# Mutating an antibody against an MPN domain-containing protein

The target is an MPN domain-containing protein from Morganellaceae: MKQQIHEVREYLSQQLYRTEQLSSPKDTEDFLAVHLGDKEQEVFAVIFLNGQNQVIQYAEMFNGTINYTSIFPREIAKLGLKLNAANIICAHNHPSGTPTPSESDIAATRTLKETMKLLDITLLDHIIVAGGKTVSLAERGLV

The starting antibody Fv, with heavy (H:) and light (L:) chains each numbered sequentially and target residues left unprefixed: VH: EVQLVESGGGLVQPGGSLRLSCAASGYTYLSEYIHWVRQAPGKGLEWIGGIDLLDGQIIFSPKFKGRFTISADTSKNTAYLQMNSLRAEDTAVYYCARLDRRTRGFYWGQGTLVTVSS VL: DIQMTQSPSSLSASVGDRVTITCRASSSSRYGIFHWYQQKPGKAPKLLIYSASTLQSGVPSRFSGSRSGTDFTLTISSLQPEDFATYYCQQTFGLITFGQGTKVEIK

All structures and binding outcomes here are computer predictions, not measurements.

## 1. H:S31H, H:Y33S, H:R104K and L:S29N

Problem: In CDR-H1, H:S31 has no steady contact, while H:Y33 packs against G51 and hydrogen-bonds to its backbone. In CDR-H3, H:R104 bonds to N87, T122 and the backbones of A86 and D120. L:S29, in CDR-L1, grazes P25. With all four mutated, is predicted binding better, worse or tied?

Solution: Far better, and this variant becomes the working design. H:H31 rests against N84, H:S33 against Q52 and L:N29 against P25. H:K104 keeps the arginine's bonds except the one to D120. H:Q57 gains contacts with Q52 and Q54, while L:T92 loses a bond to N53. No single mutation can take the credit.

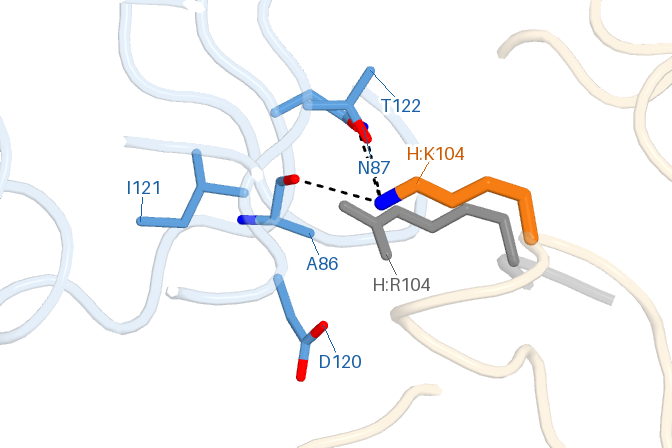
H:R104K beside target A86, N87, D120 and T122, with the old side chain gray, the new one orange and target residues blue. Only one of the repeated predictions is pictured each time, with dashes for its possible hydrogen bonds; the description keeps to bonds found in a majority of the models.

## 2. L:G94S

Problem: L:G94, in CDR-L3, only brushes Q21, Q52 and N53. What is serine likely to do to binding?

Solution: Likely enhance it, so the mutation is kept. Serine also touches the target only lightly, though H:H31 gains a backbone bond to N84. The contacts explain little; replacing flexible glycine may steady the loop.

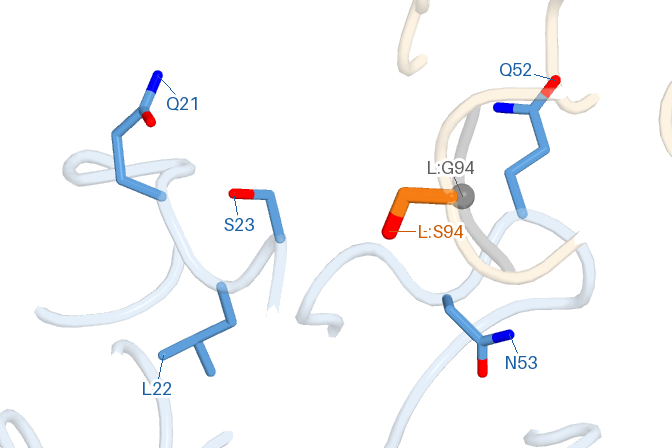
L:G94S with target Q21, L22, S23, Q52 and N53.

## 3. H:L54F

Problem: H:L54, in CDR-H2, lies against N84. Is the phenylalanine variant worth pursuing for binding?

Solution: Yes, it is predicted to bind better and joins the working design. The ring covers both N84 and L83, at the end of a target helix. The added hydrophobic contact probably outweighs the loss of H:D52's packing against N50.

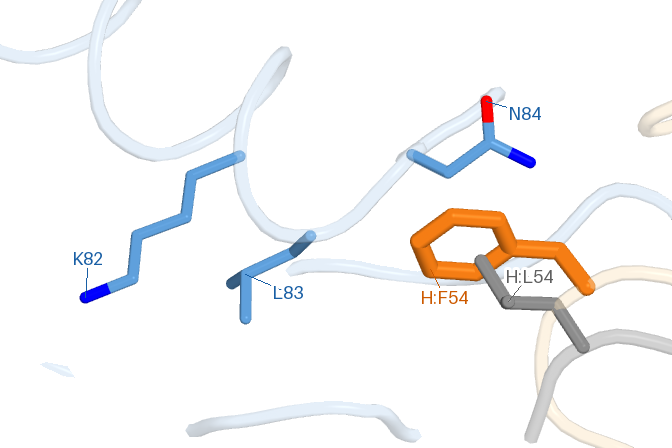
H:L54F with target K82, L83 and N84.

## 4. L:S94T

Problem: In the working design as now modelled, the backbone of L:S94 hydrogen-bonds to Q21. Would threonine loosen the grip on the target?

Solution: No, the predicted grip stays about the same, and serine remains. Threonine lacks the Q21 bond and only skims L22, S23, Q52 and N53, while H:D52 regains N50. The extra methyl group apparently finds little to hold.

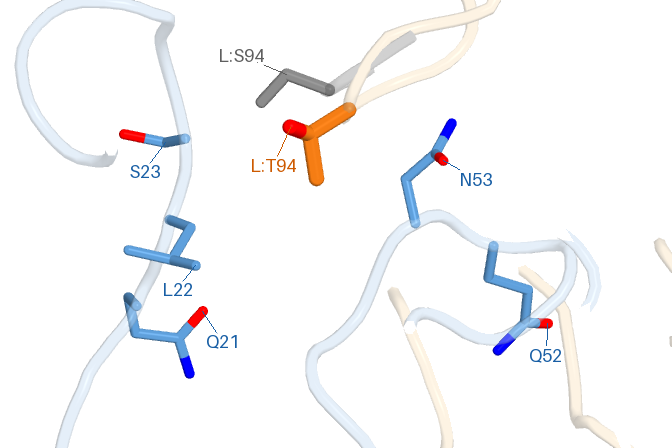
L:S94T with target Q21, L22, S23, Q52 and N53.

## 5. H:Q57G

Problem: H:Q57, in CDR-H2, bonds through its backbone to Q52. Its side chain touches Q54 and bonds to the V55 backbone. Does glycine sacrifice binding strength?

Solution: No, predicted strength is roughly preserved, and the working design is unchanged. The side-chain contacts vanish, but the Q52 bond survives and H:D52 meets N50. The backbone may be the useful part of this residue.

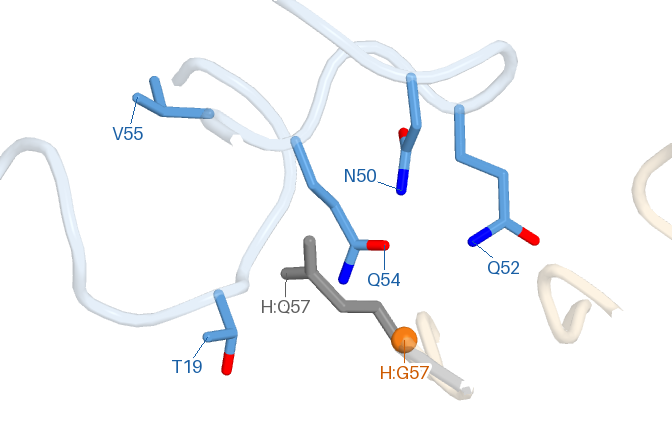
H:Q57G with target Q52, Q54 and V55.

## 6. H:F54Y

Problem: H:F54 sits against L83 and N84. Would you tag the tyrosine variant's predicted binding as better, worse or a tie?

Solution: A tie, so phenylalanine stays. Tyrosine keeps both contacts and bonds to the K82 backbone, while H:H35 adds a bond to Q52. The ring seems to be what counts, perhaps because a new hydrogen bond merely replaces one with water.

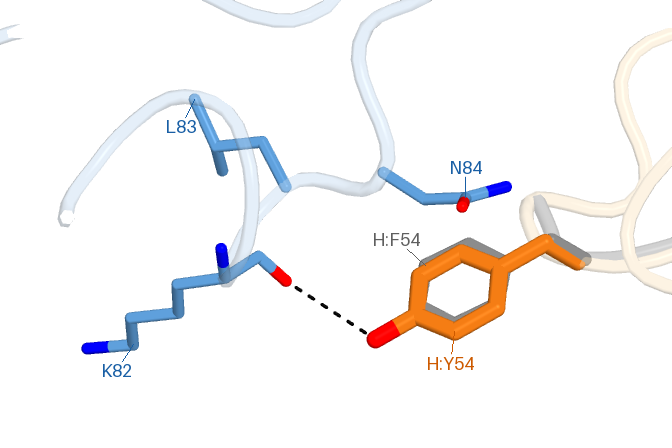
H:F54Y with target K82, L83 and N84.

## 7. H:D52T

Problem: H:D52, in CDR-H2, makes only glancing contact with the target loop of N50, G51 and Q52. How is threonine likely to affect binding?

Solution: It is predicted to diminish it greatly and is dropped. Threonine just reaches Q52. Although L:F93 gains a backbone bond to N53, H:H35 and H:I51 lose their hold on Q52, and H:H31 loses its bond to N84. Aspartate may support the shape of CDR-H2 in a way that branched, uncharged threonine cannot.

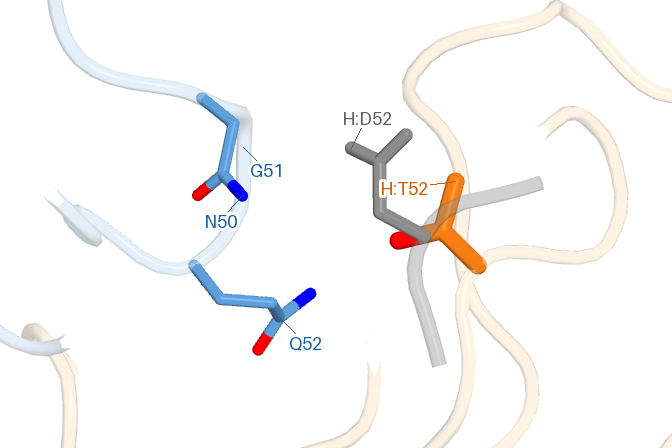
H:D52T with target N50, G51 and Q52.

## 8. L:I33F

Problem: L:I33, in CDR-L1, has no lasting contact with the target. Does phenylalanine merit pursuing for binding?

Solution: Not for binding, which is predicted to be about unchanged, so isoleucine stays. The ring reaches L124 and H:K104 settles against T122, but H:R101 loses packing with N84 and L:F93 with N53. The gains and losses may cancel.

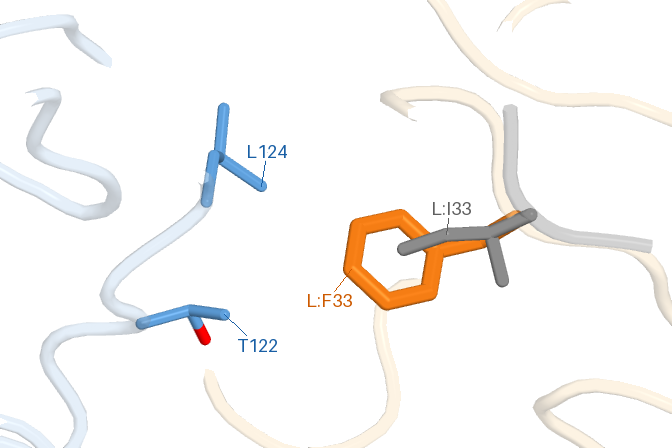
L:I33F with target T122 and L124.

## 9. L:S94D

Problem: L:S94 still offers its backbone bond to Q21. If it became aspartate, would the antibody lose grip?

Solution: No, the modelled grip is much the same, and serine is retained. Aspartate scarcely touches Q21. Since threonine also ties without that bond, the bond appears dispensable, and these three residues may steady the loop equally well.

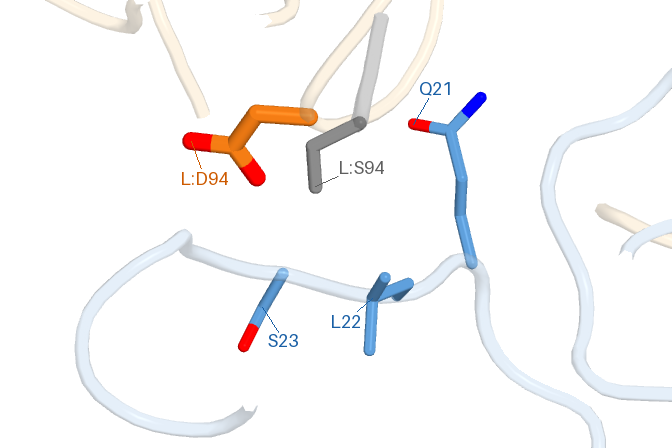
L:S94D with target Q21, L22 and S23.

## 10. H:I59V

Problem: H:I59, in CDR-H2, nestles against Q21 and Q52. Does trimming it to valine cost binding strength?

Solution: No, predicted strength holds about level, and isoleucine stays. Valine reaches both glutamines, and L:F93 adds a backbone bond to N53. The smaller branched side chain seems sufficient.

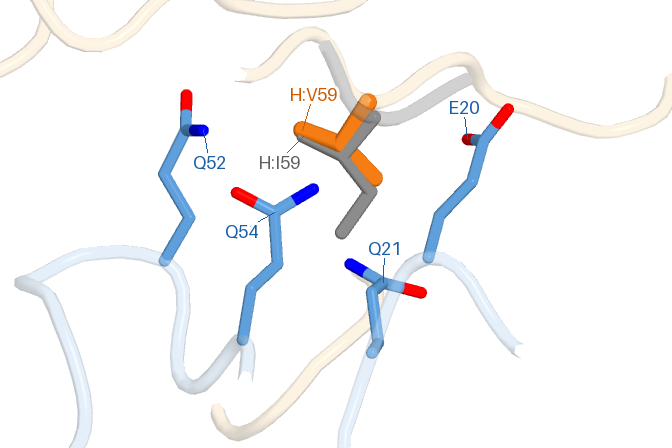
H:I59V with target Q21 and Q52.

## 11. H:S33H, H:D55Q, H:I59F and L:R30K

Problem: H:S33 touches Q52, H:D55 in CDR-H2 bonds to N50, and H:I59 contacts Q21 and Q52. L:R30, in CDR-L1, forms salt bridges with E29, D125 and E139, bonds to S136, and lies against P25 and A138. Is this variant's predicted binding better, worse or tied?

Solution: Far worse, so none of it is kept. H:H33 spreads over N50, G51 and Q52, H:F59 meets N50, Q52 and Q54, and H:Q55 shifts to I56 and L83. L:K30 preserves all the salt bridges. However, H:I51, H:Q57 and H:I58 lose their backbone bonds to Q52 and Q54. The bulkier residues may push CDR-H2 out of position, though no mutation is isolated.

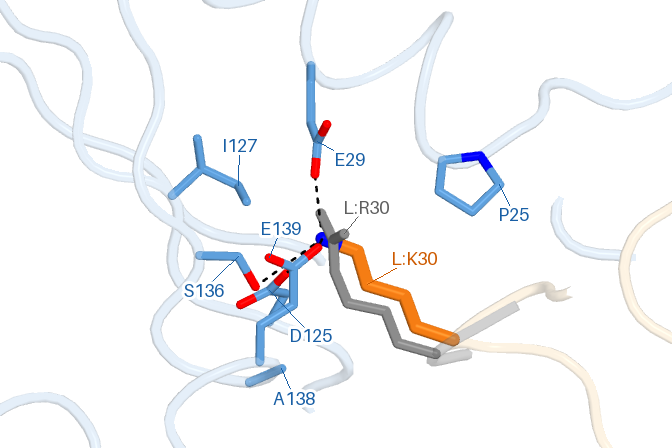
L:R30K with target E29, D125, S136 and E139.

## 12. H:D52Q, H:Q57N, H:R101M and L:R30E

Problem: H:D52 skirts the Q52 loop, and H:Q57 holds Q52, Q54 and V55. H:R101, in CDR-H3, bonds to N84 and A85 and packs against N84 and A86. L:R30 pairs with the acidic patch. What are these mutations likely to do to binding?

Solution: Likely weaken it sharply, and the working design stands. H:Q52 gains contacts with N50 and Q52, but H:N57 keeps only its backbone bond and H:M101 only the A86 packing. L:E30 loses every salt bridge and puts a negative charge beside E139. Repulsion and lost hydrogen bonds are plausible causes, but their shares cannot be separated.

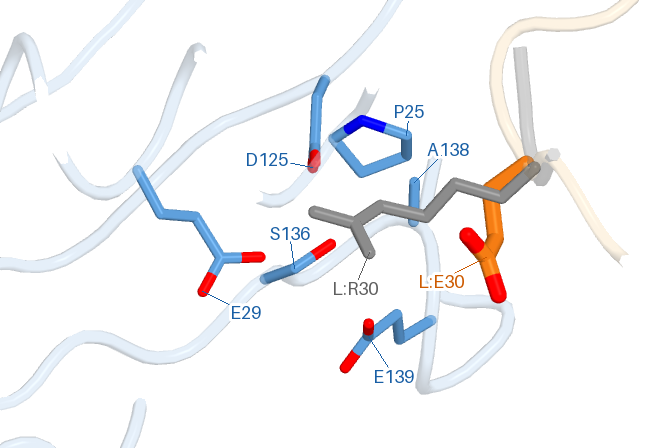
L:R30E with target E29, D125 and E139.

## 13. H:S33F

Problem: The small H:S33 touches only Q52. Is a phenylalanine here worth pursuing?

Solution: Not for binding; the prediction is about level, and serine stays. The ring covers N50, G51 and Q52, and H:H35, L:T92 and L:F93 gain hydrogen bonds, while H:H31, H:I51 and H:D55 lose theirs. This position seems to tolerate bulk by trading contacts.

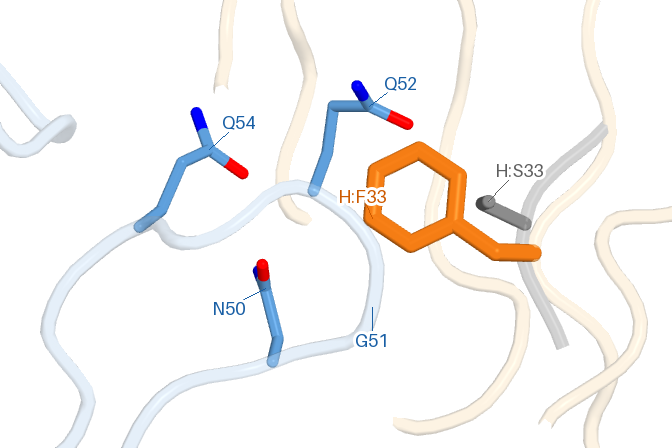
H:S33F with target N50, G51 and Q52.

## 14. H:G50Q

Problem: H:G50, at the base of CDR-H2, lies just within reach of Q52. Would glutamine loosen the grip?

Solution: Yes, the predicted grip loosens greatly, and glycine remains. The new side chain presses against Q52, which loses H:S33's contact and H:I51's backbone bond. H:D55 also releases N50. Extra packing elsewhere does not compensate. Glycine probably leaves room that Q52 needs.

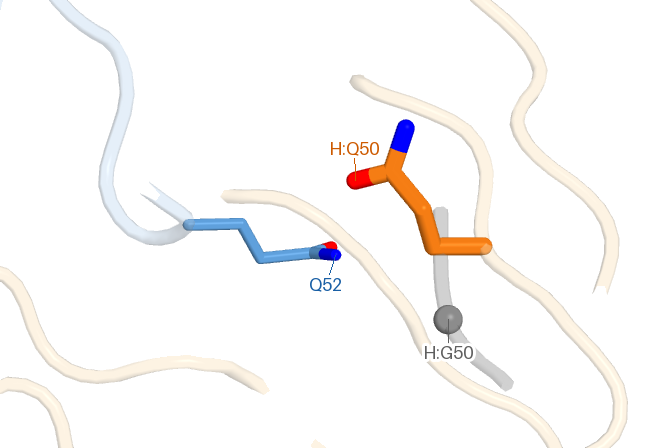
H:G50Q with target Q52.

## 15. H:S33T, H:F54G, H:K104R and L:S94K

Problem: H:S33 contacts Q52, H:F54 covers L83 and N84, H:K104 bonds to A86, N87 and T122, and L:S94 bonds to Q21. Does this set of mutations sacrifice binding strength?

Solution: Yes, predicted strength falls, and the variant is set aside. H:T33 keeps Q52, and L:K94 gains L22 and N53. But H:G54 hardly reaches N84, and H:R104 makes none of the lysine's bonds. Losing the ring fits the earlier results at H:54, although the other mutations may contribute.

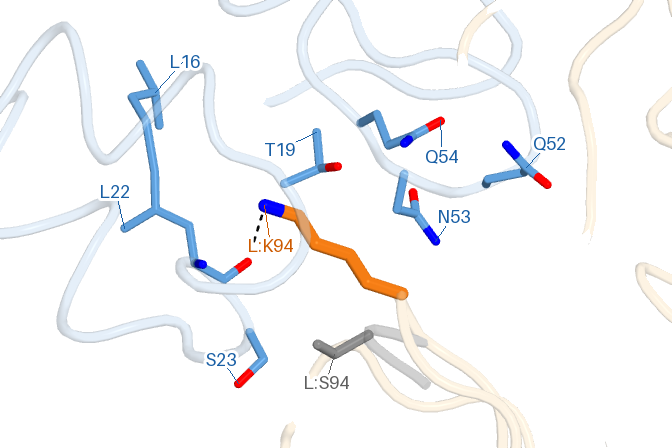
L:S94K with target L22, S23, Q52 and N53.

## What the target wants

The best design is variant 3, carrying H:S31H, H:Y33S, H:L54F, H:R104K, L:S29N and L:G94S. It is predicted to bind far better than the start, with a confidently modelled interface.

Its sequence is: VH: EVQLVESGGGLVQPGGSLRLSCAASGYTYLHESIHWVRQAPGKGLEWIGGIDLFDGQIIFSPKFKGRFTISADTSKNTAYLQMNSLRAEDTAVYYCARLDRRTKGFYWGQGTLVTVSS VL: DIQMTQSPSSLSASVGDRVTITCRASSSNRYGIFHWYQQKPGKAPKLLIYSASTLQSGVPSRFSGSRSGTDFTLTISSLQPEDFATYYCQQTFSLITFGQGTKVEIK

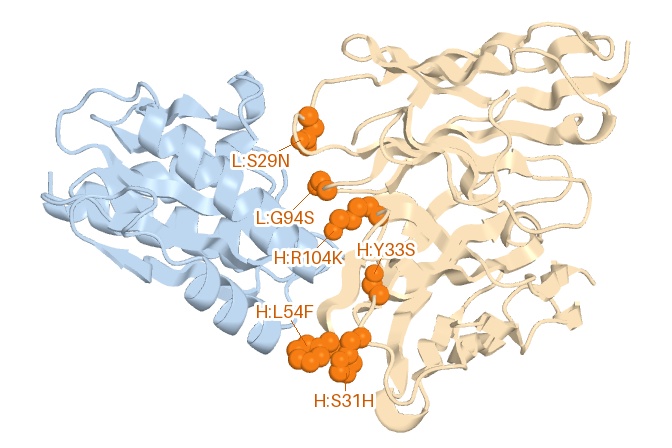
The final complex, with the target pale blue, the binder pale orange and side chains that differ from the start as orange spheres.

The predictions favor a CDR-H2 that hugs the target loop from N50 to V55, with backbone bonds from H:I51, H:Q57 and H:I58. Glycine at H:50 and aspartate at H:52 appear important despite their faint contacts. An aromatic ring at H:54, either phenylalanine or tyrosine, suits L83 and N84.

They also favor long, positive side chains: H:R101 and H:K104 donate hydrogen bonds to the N84 to N87 stretch and T122, and L:R30 meets E29, D125 and E139. These were mutated only in groups, so their individual worth is less certain. Nearby, L:Y31 covers P25, I89 and L124 and bonds to D125 in both the starting and final designs.

Serine, threonine and aspartate serve about equally at L:94, and the single mutations tried at H:33, H:57, H:59 and L:33 change little. The predictions argue against crowding Q52, putting threonine at H:52 and, more tentatively, removing the H:54 ring or facing the acidic patch with a negative charge.